# Mutations in a minibinder against RuvC

The target is the bacterial crossover junction endodeoxyribonuclease RuvC.

Target sequence: MLILGLDPGSLSFGIGILRKEKGHFAHIHSETIKLKDKDFVLRMQELWDRLEKLTAAFPVDQAAMEEGFLGKNIRSMSLLSMVRGVALAALLNRRLPLSLYAPRQIKLALTGYGNADKEQVAKMAALVLNIKGRKLGMDESDALAVAYCHGVNHR

Starting binder sequence: DEKERENEIALKTIKSDFYQIIYYIKKGDKEKALVFIQLAYRNKRVLEESGDYESFDEKTRFLDDLFEDNENLEELLKNGKFEKLEKILKKYI

In silico complex, binder last:
């Protein structure tokens, strides 16, 4: 079973793909999508195109995304909600089921600490998934953590 | 509520950790098997710190049986008791 994990961001969008077989998890692919256009709508077009290419290249069975959170900046929260909406639409276009997880649930599943910091998440993701020879970016490690949380919570 | 969801994830994570322990024992990777043993104990602590053991009595009974002093998973691994360790963990997955 291939699981796609998503870590939404309007400028950086995290991608993680894991294979789960008989309780074992293997890293398949991860990256950070950098969205550099000044125009938000053009960034969302690029995000859509990148997700379409990704889901065409990898036979993903299920998807998971970090749940939206109330922050201090309403404008930033609104933009992130639209980013999540674009990602959701791209997944629905592929008929991929999507599950949402709170940040604390994701951190707990990967590290055993619901308040783990980003360095702890990245370190544990690399350790648990046997990723060697490179340092994970924060967005891709967060996306891998989302996929891992989903795989633990399902089946 | 939020605490109950965290407890459910901790319990499911412990069972997933058991699968991983068995996997790495069979691969001969004691260091990785130890990582997942330690994660399983950490997630057990999450359940203990929730402060409502009675709401989880039915769901956590196997953890009490498993994590008693006589069934220390780390000692079984260190002493090379791989078949016993696997047999114990398979009972709970």
């Amino acid at each position: 079973m291939l699981i796609l994990g998503l870590d939404p961001g309007s400028l950086s969008f995290g991608i993680g793909i894991l294979r789960k077989e008989k309780g074992h998890f293997a890293h398949i692919h991860s990256e950070t999508i950098k969205l550099k256009d000044k125009d938000f709508v053009l960034r969302m077009q690029e995000l859509w195109d990148r997700l379409e290419k990704l889901t065409a290249a990898f036979p993903v069975d299920q998807a998971a995304m970090e749940e939206g959170f109330l922050g201090k900046n309403i404008r930033s929260m609104s933009l992130l909600s639209m980013v999540r909406g674009v990602a959701l639409a791209a997944l629905l276009n592929r008929r991929l089921p999507l599950s949402l997880y709170a940040p604390r649930q994701i951190k707990l599943a990967l590290t055993g600490y619901g308040n783990a910091d980003k360095e702890q998440v990245a370190k544990m993701a690399a350790l648990v998934l046997n990723i060697k020879g490179r340092k994970l970016g924060m967005d891709e490690s967060d996306a891998l953590a989302v996929a891992y949380c989903h795989g633990v919570n399902h089946r | 509520d939020e605490k109950e969801r965290e407890n459910e994830i901790a319990l499911k994570t412990i069972k997933s950790d058991f699968y991983q322990i068995i996997y790495y024992i069979k691969k001969g990777d004691k260091e990785k098997a130890l990582v997942f043993i330690q994660l399983a104990y950490r997630n057990k602590r999450v359940l203990e710190e929730s402060g409502d053991y009675e709401s989880f009595d039915e769901k956590t009974r196997f953890l009490d049986d498993l994590f008693e002093d006589n069934e220390n998973l780390e000692e079984l691994l260190k002493n090379g008791k791989f078949e016993k360790l696997e047999k114990i963990l398979k009972k709970y997955i």

All structures and binding effects described here are computed predictions, not measurements.

## Step 1: arginine 42 to isoleucine

Mutating binder arginine 42 to isoleucine sharply reduces predicted binding. From helix 2, the arginine hydrogen-bonds to the target's Thr111 backbone and Tyr113, and lies against Gly112 and Tyr113. Isoleucine's side chain cannot form these bonds, which may explain why the mutant has no reliable modelled placement. Arg42 stays.

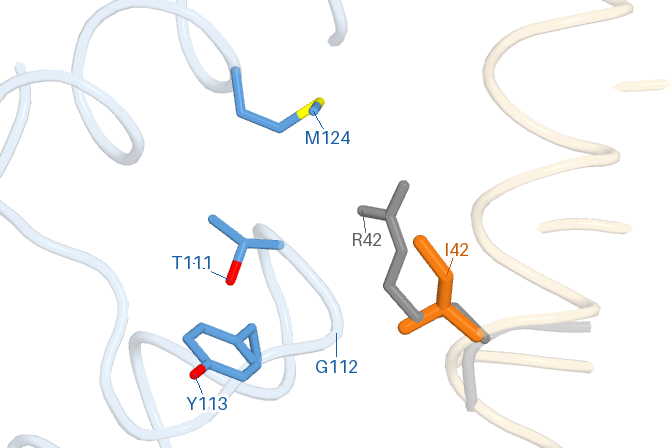
Arginine 42 (gray) to isoleucine (orange), with target Thr111, Gly112 and Tyr113 (blue). Throughout, dashed lines are the polar contacts of just the one model drawn; the discussion ignores those that don't recur across predictions.

## Step 2: serine 16 to tryptophan

Changing serine 16 to tryptophan in binder helix 1 ranks lower and is dropped. Serine touches target Val152, while tryptophan also reaches Lys20, Gly23, His24 and Phe25. Binder Lys12, however, loses its hydrogen bond to the target's Asn153 backbone, suggesting that the bulk disturbs the neighboring fit.

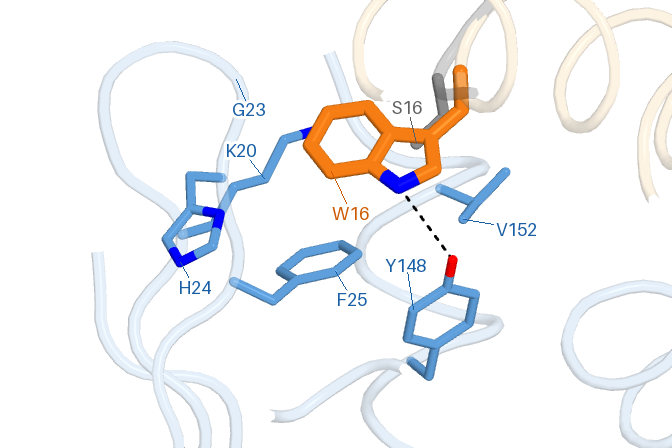
Serine 16 to tryptophan, with target Lys20, Gly23, His24, Phe25 and Val152.

## Step 3: isoleucine 9 to valine

Predicted binding is essentially unchanged by isoleucine 9 to valine in helix 1. Both side chains meet target Gln105 and Ala109, and valine adds Leu108. Isoleucine's extra carbon seems dispensable, but the starting design is retained.

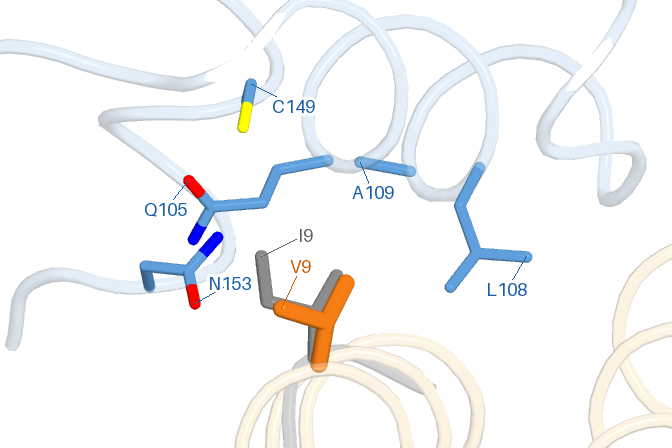
Isoleucine 9 to valine, with target Gln105, Leu108 and Ala109.

## Step 4: glutamine 20 to glutamate

Mutating glutamine 20 to glutamate in helix 1 improves predicted binding, giving the best design so far. Glutamate keeps the hydrogen bond to target His24, packs against that residue and bonds to the Phe25 backbone. The carboxylate, a strong acceptor, probably suits these donors enough to offset two lost contacts: binder Ser16 with target Val152, and binder Tyr24 with target Asn130.

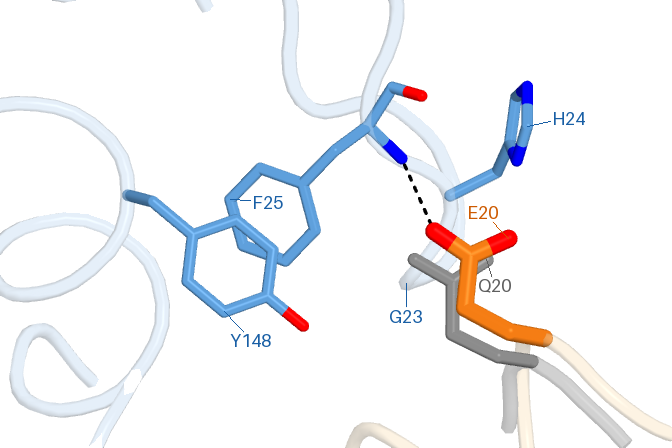
Glutamine 20 to glutamate, with target His24 and Phe25.

## Step 5: glutamate 2 to tyrosine, aspartate 17 to leucine, valine 35 to arginine

Together, these mutations rank far lower and are discarded. On helix 1, position 2 loses a faint contact with target Arg104, and position 17 still grazes target Tyr148. On helix 2, arginine rests against target Leu127 as valine does. These contacts neither explain the drop nor single out a mutation.

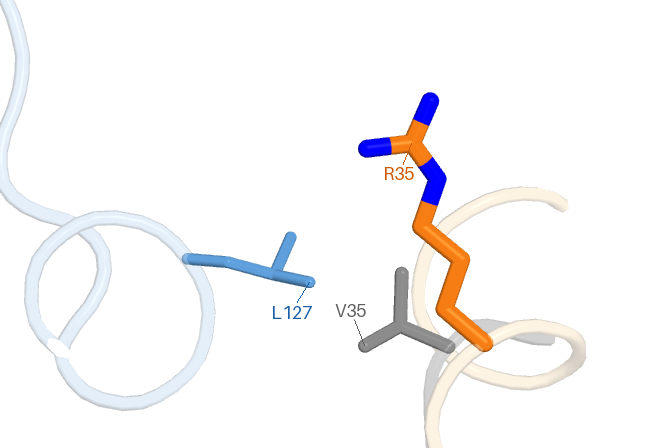
Valine 35 to arginine, with target Leu127.

## Step 6: threonine 13 to isoleucine

Changing threonine 13 to isoleucine in helix 1 is expected to hurt binding, so threonine stays. Light contacts with target Ala109 and Val152 give way to firmer packing against Ala109. Yet binder Val46 leaves target Leu108, and binder Lys32 touches target Asn130 without its former hydrogen bond. The larger side chain may unsettle helix 2.

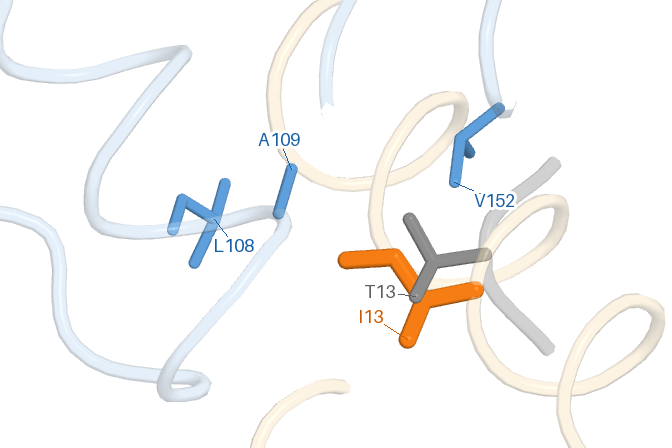
Threonine 13 to isoleucine, with target Leu108, Ala109 and Val152.

## Step 7: lysine 12 to tyrosine

Predicted binding falls steeply with lysine 12 to tyrosine in helix 1. Lysine only brushes target Val152 and Asn153 here, whereas tyrosine packs against and hydrogen-bonds to Arg155. The binder shifts, and its Arg42 loses packing with target Tyr113, so the ring may favor a poorer orientation. Lysine is kept.

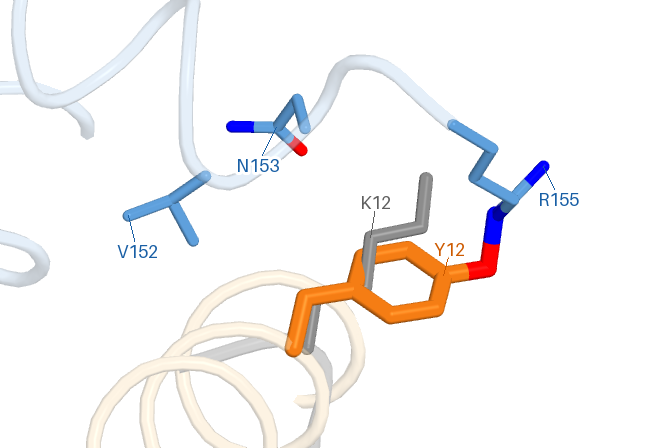
Lysine 12 to tyrosine, with target Val152, Asn153 and Arg155.

## Step 8: isoleucine 9 to threonine

Mutating isoleucine 9 to threonine ranks higher and is carried forward. Threonine preserves packing with target Gln105 and Ala109, reaches Asn153 and hydrogen-bonds to both amides. Since similarly sized valine is neutral, the hydroxyl is the likely advantage. Elsewhere, binder Arg5 gains a salt bridge to target Glu67, binder Tyr24 regains its bond to target Asn130, and binder Leu39 settles against target Thr111.

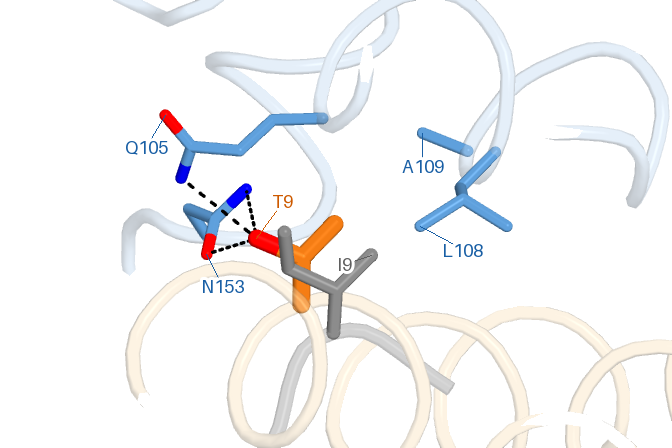
Isoleucine 9 to threonine, with target Gln105, Ala109 and Asn153.

## Step 9: serine 16 to asparagine, leucine 39 to isoleucine, leucine 66 to valine

Predicted binding is improved, and all three mutations enter the best design so far. Where serine makes only glancing contacts, asparagine hydrogen-bonds to the target's Gly23 backbone and packs against Gly23 and Val152. Binder Tyr19 and Glu20 gain contacts nearby, though binder Glu6 leaves target Leu108. On helix 2, Ile39 meets target Thr111 and Met124 as leucine does, while position 66 on helix 3 makes no persistent target contact. Asn16 is a plausible contributor, but its effect is not isolated.

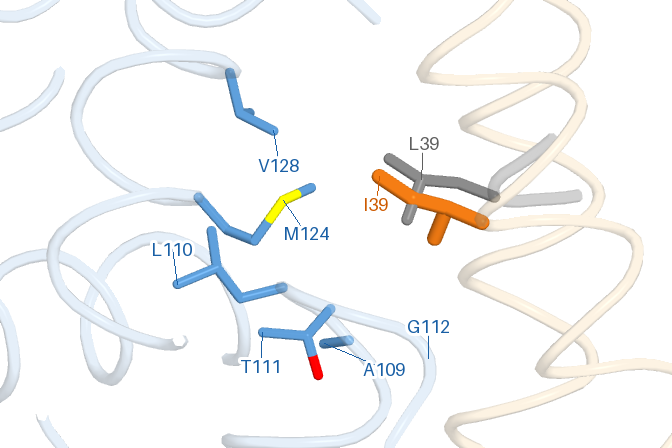
Leucine 39 to isoleucine, with target Thr111 and Met124.

## Step 10: phenylalanine 36 to glutamine

Changing phenylalanine 36 to glutamine in helix 2 greatly reduces predicted binding and is rejected. The ring lies against target Val128, which glutamine scarcely reaches, and binder Tyr24 also loses packing with target His24. A flexible polar amide probably covers this hydrophobic spot poorly.

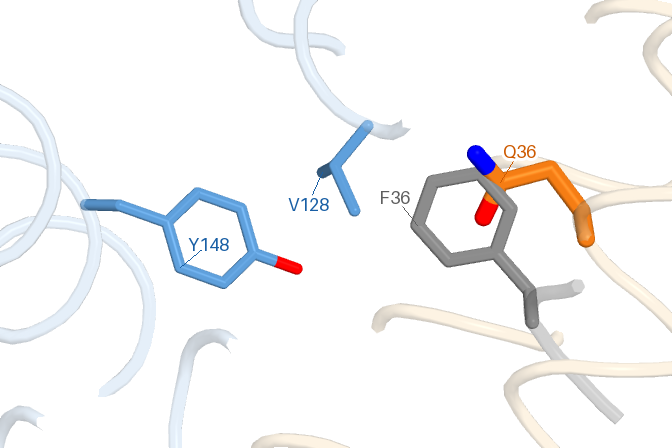
Phenylalanine 36 to glutamine, with target Val128 and Tyr148.

## Step 11: arginine 5 to lysine

With arginine 5 to lysine in helix 1, the design ranks about the same. The salt bridge to target Glu67 gives way to marginal contact with Gln105, implying that this bridge contributes little. Arg5 remains.

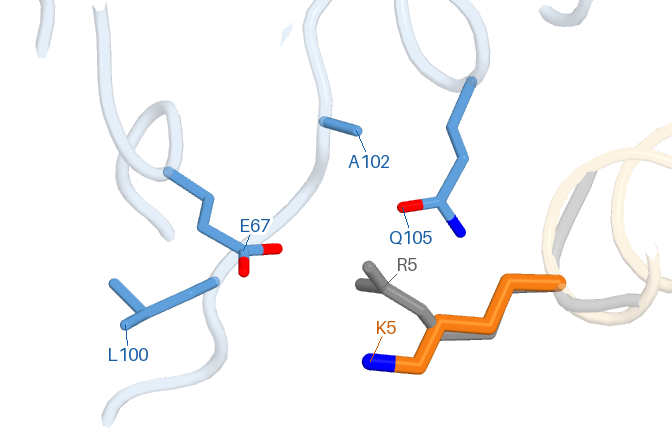
Arginine 5 to lysine, with target Glu67 and Gln105.

## Step 12: asparagine 16 to alanine, tyrosine 19 to alanine, isoleucine 39 to tryptophan

This combination ranks far lower and is set aside. On helix 1, Ala16 lacks the hydrogen bond to target Gly23, and Ala19 keeps Gly23 but loses target Lys22 and His24. Binder Trp39 retains target Met124 but not Thr111, while binder Arg42 loses packing with target Gly112. Thinner loop coverage, crowding at position 39 or both could be responsible.

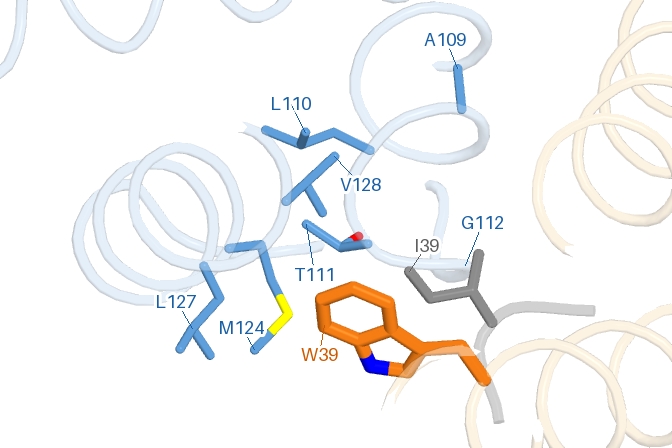
Isoleucine 39 to tryptophan, with target Thr111, Gly112 and Met124.

## Step 13: lysine 12 to asparagine

Mutating lysine 12 to asparagine leaves predicted binding about level, and lysine stays. In the best design so far, lysine touches target Asn153 and hydrogen-bonds to its backbone. Asparagine also touches and bonds to that residue, so a positive charge appears unnecessary.

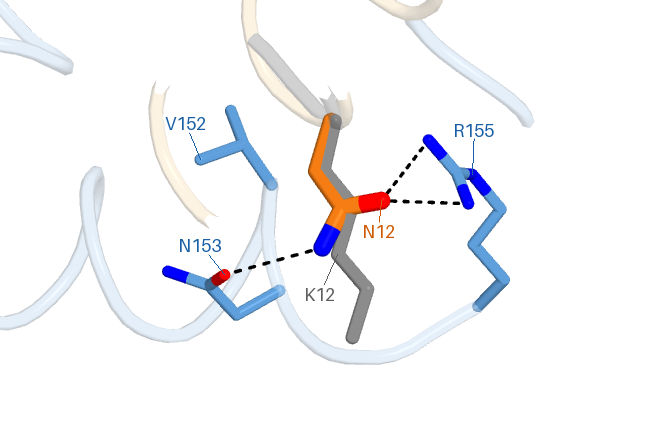
Lysine 12 to asparagine, with target Val152, Asn153 and Arg155.

## Step 14: alanine 10 to serine, lysine 12 to asparagine, tyrosine 19 to glutamate

These helix 1 mutations are together expected to hurt binding severely and are not adopted. Unlike alanine, Ser10 grazes target Leu108, while Asn12 bonds to target Asn153. Glu19 forms a salt bridge with target Arg155 but gives up tyrosine's packing against target Lys22 and His24. Because Asn12 alone is neutral, positions 10 and 19 are the likelier causes.

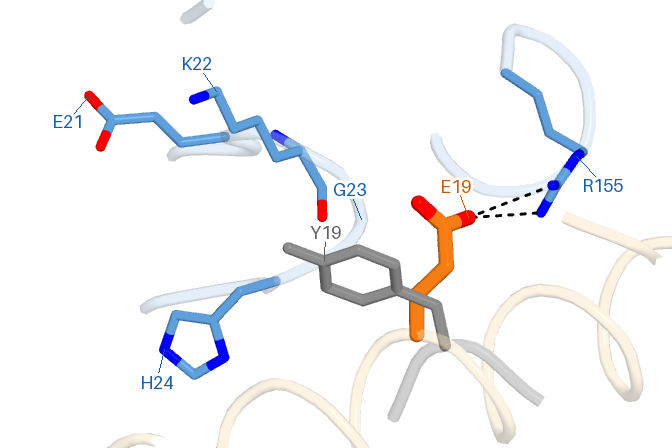
Tyrosine 19 to glutamate, with target Lys22, Gly23, His24 and Arg155.

## Step 15: alanine 10 to serine

On its own, alanine 10 to serine ranks far lower, so alanine is retained. Alanine has no stable target contact, and serine merely skims target Leu108, which does not explain the loss. Other contacts rearrange, including loss of binder Tyr24's bond to target Asn130. Serine's lower helix propensity may alter how helix 1 sits. This mutation could account for the preceding result, leaving Glu19's effect unresolved.

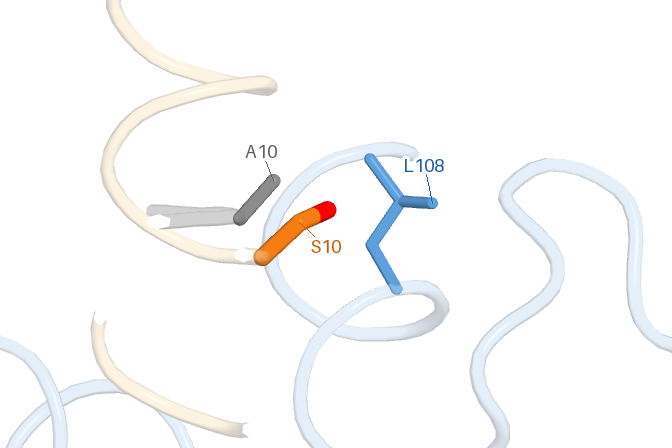
Alanine 10 to serine, with target Leu108.

## Step 16: threonine 9 to valine, tyrosine 19 to lysine, phenylalanine 36 to histidine

Predicted binding is reduced by this set, which is not kept. Binder Val9 forfeits the hydrogen bonds to target Gln105 and Asn153, and binder Lys19 hardly engages target Lys22 and Gly23. Histidine maintains packing against target Val128. The lost bonds and loop contacts may both matter, but their shares cannot be separated.

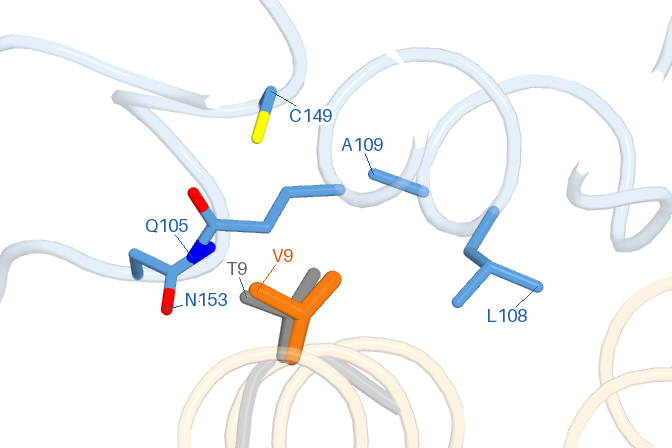
Threonine 9 to valine, with target Gln105, Ala109 and Asn153.

## The resulting design

The overall best design, from step 9, carries Thr9, Asn16, Glu20, Ile39 and Val66. It ranks far higher than the start, and its interface is predicted with confidence.

Final binder sequence: DEKERENETALKTIKNDFYEIIYYIKKGDKEKALVFIQIAYRNKRVLEESGDYESFDEKTRFLDDVFEDNENLEELLKNGKFEKLEKILKKYI

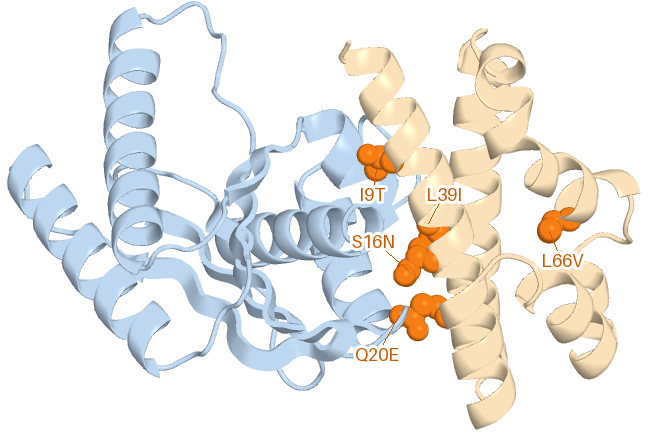
The final complex, with the target pale blue, the binder pale orange and side chains that differ from the start as orange spheres.

## What the predictions favor against RuvC

On binder helix 1, the predictions favor compact hydrogen-bonding side chains: threonine at 9 for target Gln105 and Asn153, and glutamate at 20 for target His24. Asparagine at 16 and tyrosine at 19 cover the target's Gly23 loop, though their support comes only from combined mutations. Position 12 accepts lysine or asparagine, and position 5 arginine or lysine.

On helix 2, they favor arginine at 42 for the target's Thr111 backbone and adjoining loop, and phenylalanine at 36 for target Val128. Less certainly, aliphatic residues suit positions 35 and 39, facing target Leu127 and Met124 respectively.

The predictions argue against bulky aromatics at binder positions 12 and 16, isoleucine at 13 or 42, glutamine at 36 and serine in place of Ala10. Extra local packing appears to be a poor trade when established contacts elsewhere are lost.